A minibinder against an Enterococcus DUF1642 protein

The binder covered a mixed surface of helices, strands and loops on its target, a DUF1642 domain-containing protein from Enterococcus. Along this surface, charged side chains lay among tryptophans, smaller hydrophobic residues and stretches of exposed backbone.

Target sequence: MSEELINEKLLKDYYEIFNDSEKLKDFSSYYRALVQIVKRYPLEFTDEVRDEWGLNELLSIEEKKYIVDKPDICLNMEKKRLVRNYENIDTLAMAIRDTLWDMVTVYSGKDCPITPNDELRYIKIVYKDNSDKILLECAGCGWTEDINGNEYTGPVGKVFPVKKDEIENI

Starting binder, 69 residues: MPLRVEIYYQKRPGRNLTIVRIFDEETDEIIGRIYYIEREGTLVVHVTKPRYAEDVMEVFERLREEGVL

Computed backbone of the complex, before any changes:
């Protein structure tokens, strides 16, 4: 089985985000630019790829309601990290997923009990019956707990970021 | 010591996770956990107290030999 090369036009459009001052002026504009890359290339970001990397959830939200102010994110640093050779569509999809999550992650202030240098982030899981639950997750190791601190090993379903005002009611 | 091992598979977008919980079978005390995300290359072995380290690592090695990890 041979690996397919990534479409040159897709890569060019993706790299041009990092030369476009209007797309990089704030995190909402950057978020939308990445979302448009995924939407513009449906033959590359197929249903299978979007589902595998959880992109559909990130594409479905109104990003302005989720963007958090993250002063430790430097867009010039992201440019150096993200303007690189990608082996296949999965590595690009993973990079886009991680970048979008970075802009909408709300951290809990609680250290991961497994990898203590990591801080737990809020996630919202949505079950098949459309009920939901807010959990704390370590992005590094995958430790997941409920808001009371009890380990969660149950089904996860679709995973969404959480808005700050949703947390205020916890 | 006699051990009980529980293995859970959580389906997550891009982060399918294998969770192993290791218990002292007689006390039901958790002695260790293993977190594995194959697609991300993540493997973490956690021991709750230093005296359990050899028992936890024995479980880890067995699970590697069996192809779970």

Nothing was measured in a laboratory: every structure and outcome here was computed. Each mutant was made from the best design so far, called the template.

The H46K mutant was predicted to be far less able to bind the target. In the binder's fourth strand, His46 had rested against target Ile114, and with lysine there was no reliable bound arrangement. A flexible, charged chain may have been a poor substitute for a compact ring beside that hydrophobic residue.

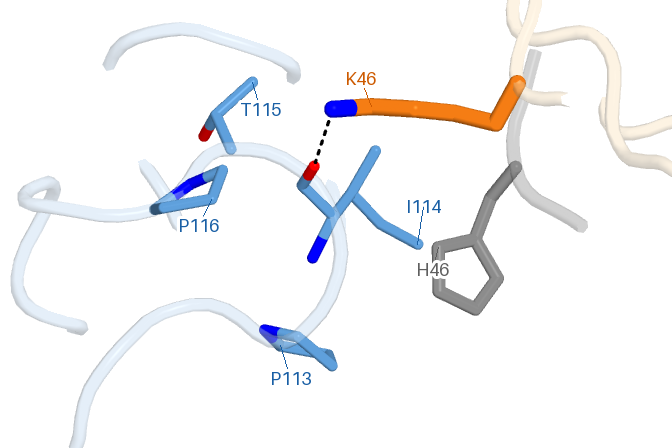
H46K near target Pro113, Ile114 and Thr115, with the old side chain gray, the new one orange and target residues blue. In every panel, a dashed line is a polar contact in that particular model; the text counts only contacts that most of the models share.

R39H was modelled as a stronger binder and became the template. In a binder loop, Arg39 had lain against target Glu52 and Trp53, forming a salt bridge with the glutamate. Histidine kept both neighbours and replaced the bridge with a hydrogen bond. Binder Arg15 also no longer sat near the like charge of target Arg97, which may have helped, although some packing on target Cys141 was lost.

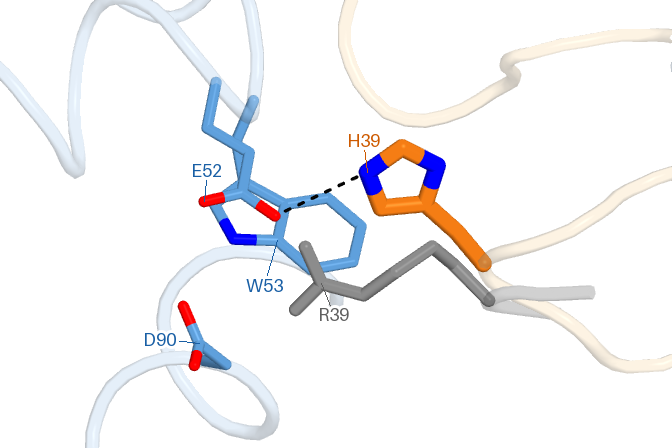
R39H beside target Glu52, Trp53 and Asp90.

For L17Q with I37T, the computed effect on binding was strongly negative. Binder Leu17, in the second strand, had covered target Gly142, while Ile37, in the third, had touched target Cys141. The mutant could not be placed with confidence. Making both side chains polar probably weakened this hydrophobic packing, but neither change could be blamed alone.

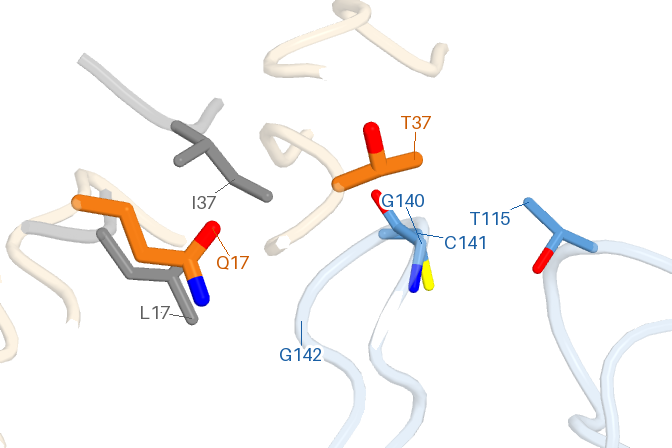
L17Q and I37T laid onto the earlier pose, near target Cys141 and Gly142.

The Y35F mutant was expected to associate more readily than the template, and was carried forward. Tyr35, in the binder's third strand, had contacted target Gly142 and Trp143 and hydrogen-bonded to Glu151. Phenylalanine gave up that bond but extended the packing to target Ile114 and Cys141. Removing the hydroxyl may have let the ring settle into this largely nonpolar patch, though contacts also shifted around binder Arg12, Pro13 and Gly14.

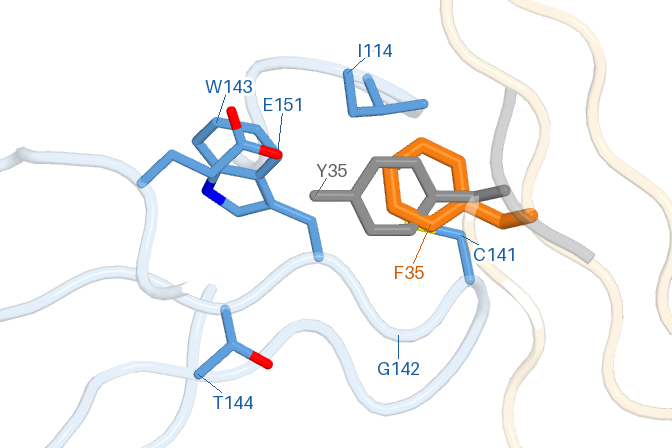
Y35F among target Ile114, Cys141, Gly142, Trp143 and Glu151.

H39R and E40F together were predicted to leave the binder better able to bind, and both entered the template. The restored Arg39 regained its salt bridge with target Glu52. Next to it in the loop, Glu40 had paired with target Arg97, whereas Phe40 lay against target Trp53 and Met94. Burying an aromatic ring can be worth more than an exposed charge pair, but the contributions of the two changes were not separated.

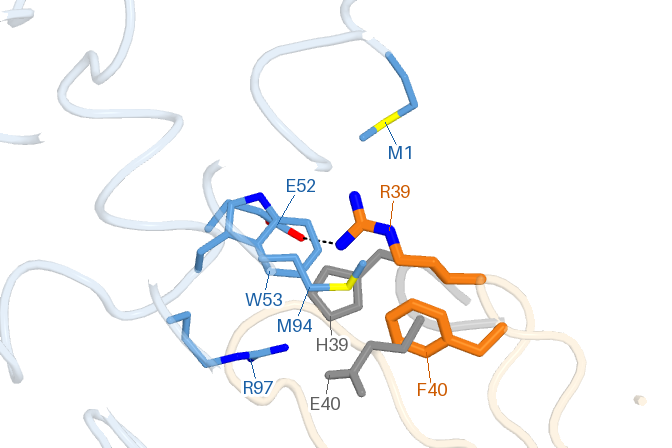
H39R and E40F with target Glu52, Trp53, Met94 and Arg97.

P2R was modelled as about an equally effective binder and was not kept. Neither proline nor arginine at this loop position near the binder's amino terminus made lasting contact with the target, which probably explained the indifference.

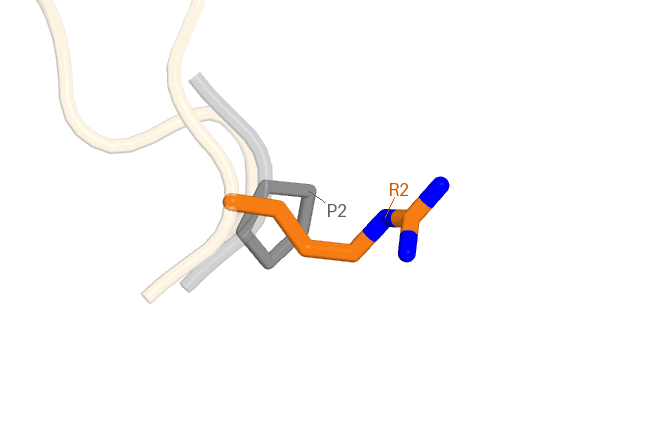
P2R, with no target residue close enough to be drawn.

The computed outcome of G14A was a large setback for binding. Gly14, in the loop between the binder's first two strands, had made a backbone-to-backbone hydrogen bond with target Glu52. Alanine only grazed target Glu52, Trp53, Gly54 and Arg97. Glycine fits tight spaces and adopts backbone angles that other residues resist, so even a methyl group may have disturbed this turn.

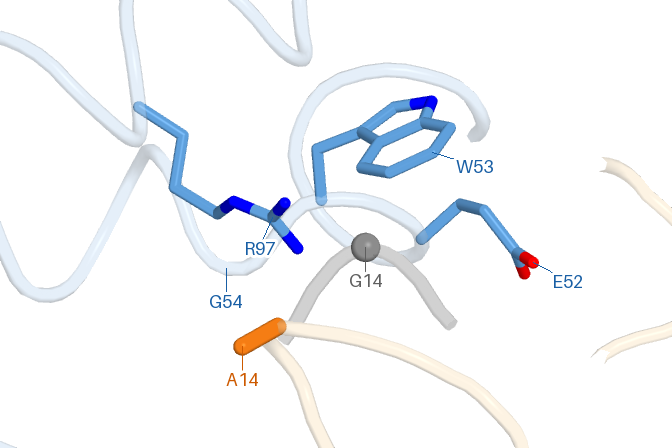
G14A with the old binder laid onto the new pose, near target Glu52, Trp53, Gly54 and Arg97.

With R12Y, the binder was expected to associate far less readily. Arg12, in its first strand, had formed a salt bridge with target Glu137, hydrogen-bonded to Thr144 and the Gly142 backbone, and leaned on Gly142 and Val156. The mutant gave no trustworthy complex, plausibly because tyrosine supplies neither the positive charge nor the spread of hydrogen-bond donors that this network used.

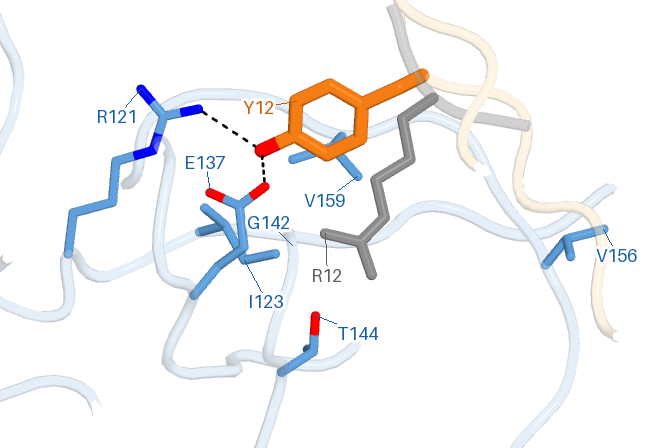
R12Y among target Glu137, Gly142, Thr144 and Val156.

F35I was predicted to leave the binder much less able to hold the target. The ring of binder Phe35 had spanned target Ile114, Cys141, Gly142 and Trp143, and with isoleucine the binding position became uncertain. Hydrophobicity alone was apparently insufficient, perhaps because a short, branched side chain could not cover the same area.

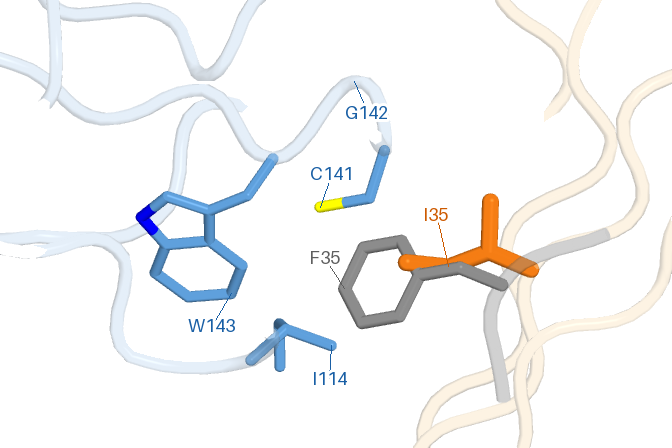
F35I beside target Ile114, Cys141, Gly142 and Trp143.

Y8V made a stronger binder in the prediction and became the template. Tyr8, in the binder's first strand, had touched target Thr153 and hydrogen-bonded to Glu151. Valine kept only the threonine contact, so the contacts did not explain the gain. Its preference for strand geometry was one possible reason.

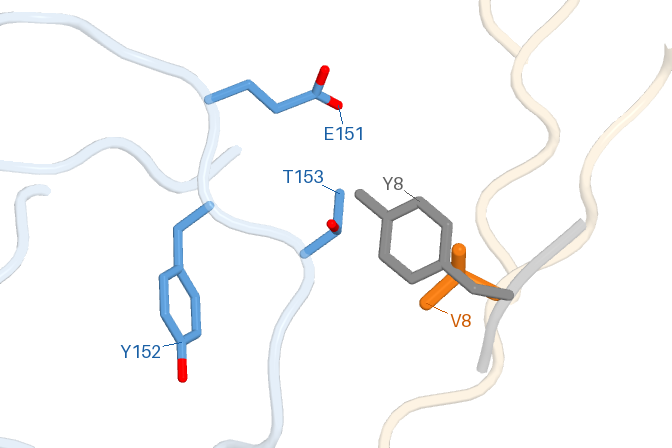
Y8V near target Glu151, Tyr152 and Thr153.

For F35Y, the computed effect on binding was sharply negative. Binder Tyr35 recovered the hydrogen bond to target Glu151 but lost the contact phenylalanine had made with Cys141. Binder Arg12 also came away from target Val156, and binder Phe40 from target Trp53. Together with Y35F, this suggested that accommodating the hydroxyl cost more in packing than its bond returned.

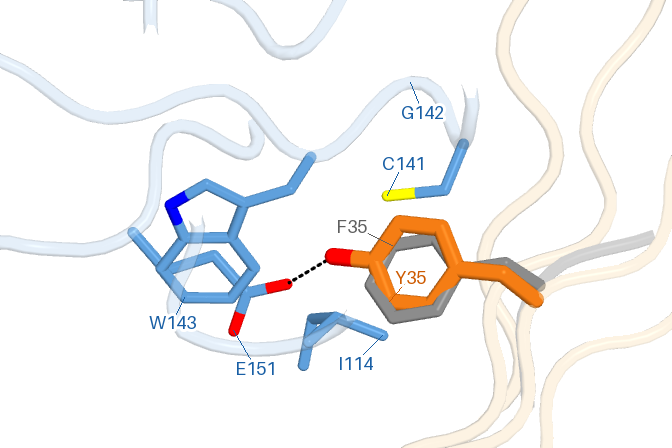
F35Y with target Ile114, Cys141, Trp143 and Glu151.

The R39N mutant was expected to associate less readily than the template. Binder Arg39 had paired with target Glu52 and rested on Trp53, whereas asparagine scarcely reached Glu52. Binder Phe40 lost its contact with that tryptophan too. Arginine and histidine had each engaged both target residues, so reach and packing surface may have mattered more than charge alone.

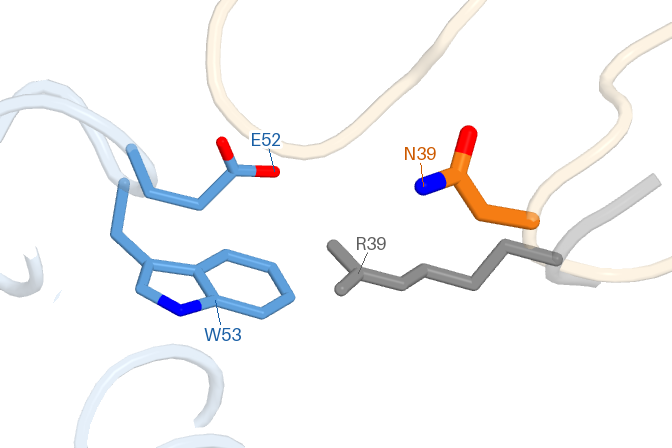
R39N beside target Glu52 and Trp53.

P13M with H46Y was predicted to leave the binder far less able to bind. Binder Pro13, in a loop, had nestled against target Gly54 and Val159, with its backbone hydrogen-bonded to Arg97. In this template, binder His46 both touched target Ile114 and hydrogen-bonded to the backbone of Pro113. No dependable complex emerged, and a looser loop, a bulkier ring or both could have been responsible.

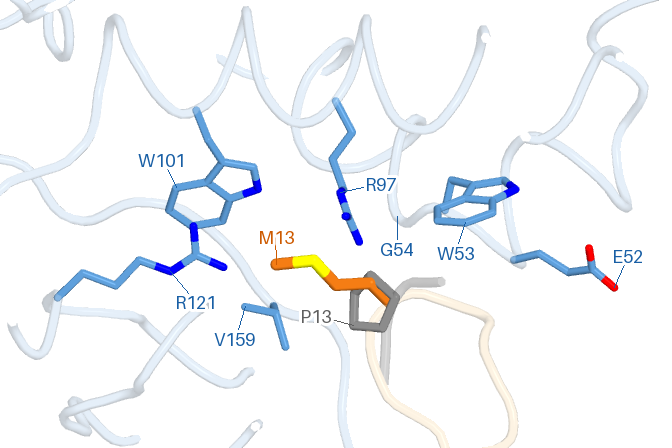
P13M near target Trp53, Gly54, Arg97 and Val159.

Q10E with V44W was modelled as a much weaker binder. In the binder's first strand, Gln10 had hydrogen-bonded to the backbone of target Gly154 and touched Val156, while fourth-strand Val44 had sat against target Thr115. The mutant's placement was unresolved. Glutamate lacks glutamine's amide donor and tryptophan needs much more room than valine, so either change might have done the damage.

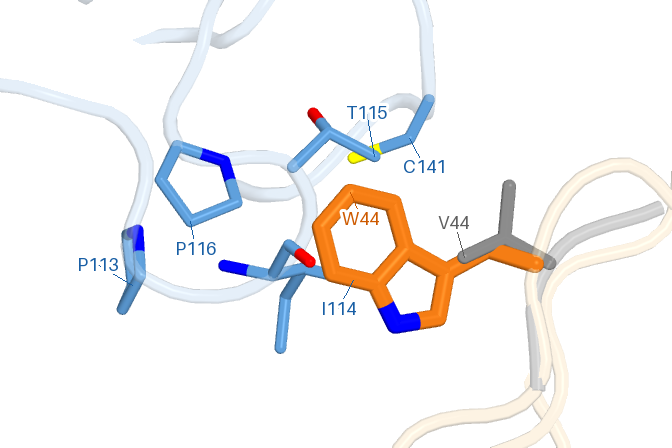
V44W laid onto the earlier pose, near target Ile114, Thr115 and Cys141.

The computed outcome of R21S was strongly unfavorable for binding. Arg21, in the binder's second strand, had stretched along target Glu151 and Thr153 and formed a salt bridge with the glutamate. With serine, no convincing bound structure appeared. Being short and neutral, it presumably replaced neither the packing nor the charge pair.

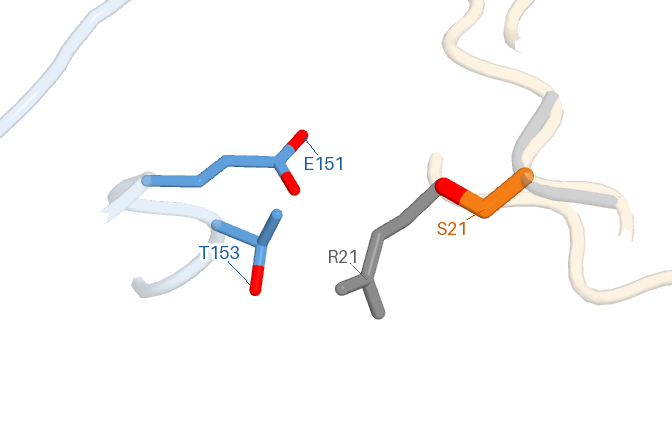
R21S laid onto the earlier pose, beside target Glu151 and Thr153.

With P13I, the binder was expected to associate much less readily. Isoleucine kept proline's contact with target Val159 and its backbone bond to Arg97, while exchanging target Gly54 for Trp53. Along the adjoining strand, however, binder Val8 left target Thr153, and binder Gln10 and Arg12 lost their bonds to the target backbone. Proline's rigidity may therefore have helped position the whole first strand.

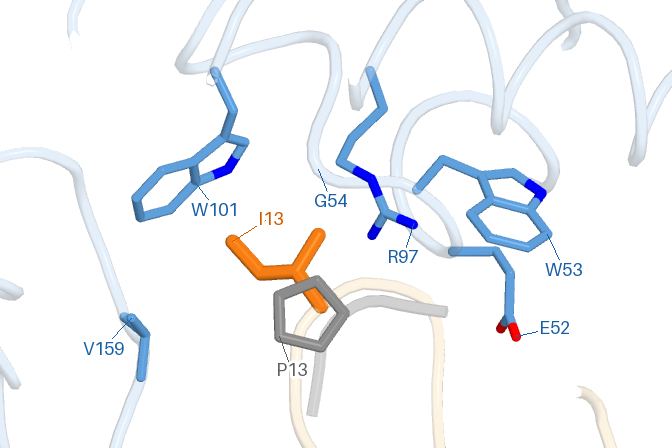
P13I among target Trp53, Gly54, Arg97 and Val159.

The best design overall carried Y8V, Y35F and E40F, with position 39 back at its original arginine. It was predicted to bind far better than the starting binder, and its interface was modelled with confidence.

Final binder: MPLRVEIVYQKRPGRNLTIVRIFDEETDEIIGRIFYIERFGTLVVHVTKPRYAEDVMEVFERLREEGVL

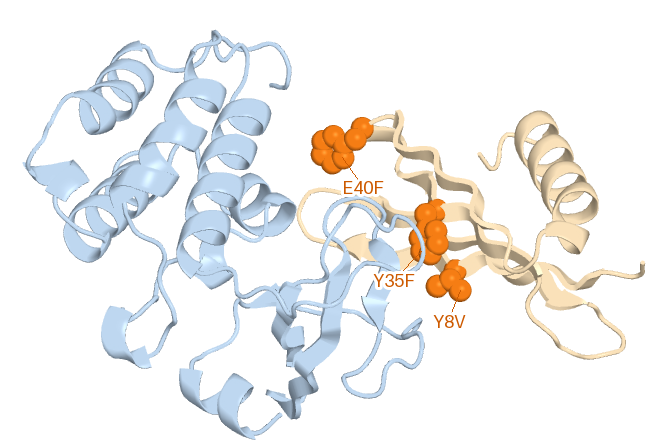
The whole final complex, with the target pale blue, the binder pale orange and the side chains that differ from the start as orange spheres.

Against this target, the predictions favored a nonpolar centre on the binder: phenylalanine at 35, rather than tyrosine or isoleucine, over target Ile114 and Cys141 through Trp143, supported by Leu17 and Ile37, which were tested only together. Around it, they favored long, positive side chains, with binder Arg12 facing target Glu137 and binder Arg21 facing target Glu151, and an intact Pro13–Gly14 turn in the binder. Target Glu52 and Trp53 suited arginine or histidine at binder position 39, and the best combination placed Arg39 beside Phe40, whose ring reached target Met94. Valine was preferred to tyrosine at binder position 8.

The predictions argued against shortening the binder's side chains at 21 or 39 to serine or asparagine respectively, replacing Arg12 with tyrosine, enlarging the turn residues, or putting lysine in place of His46. They also supported keeping binder Gln10 and Val44, although that evidence came only from a paired change.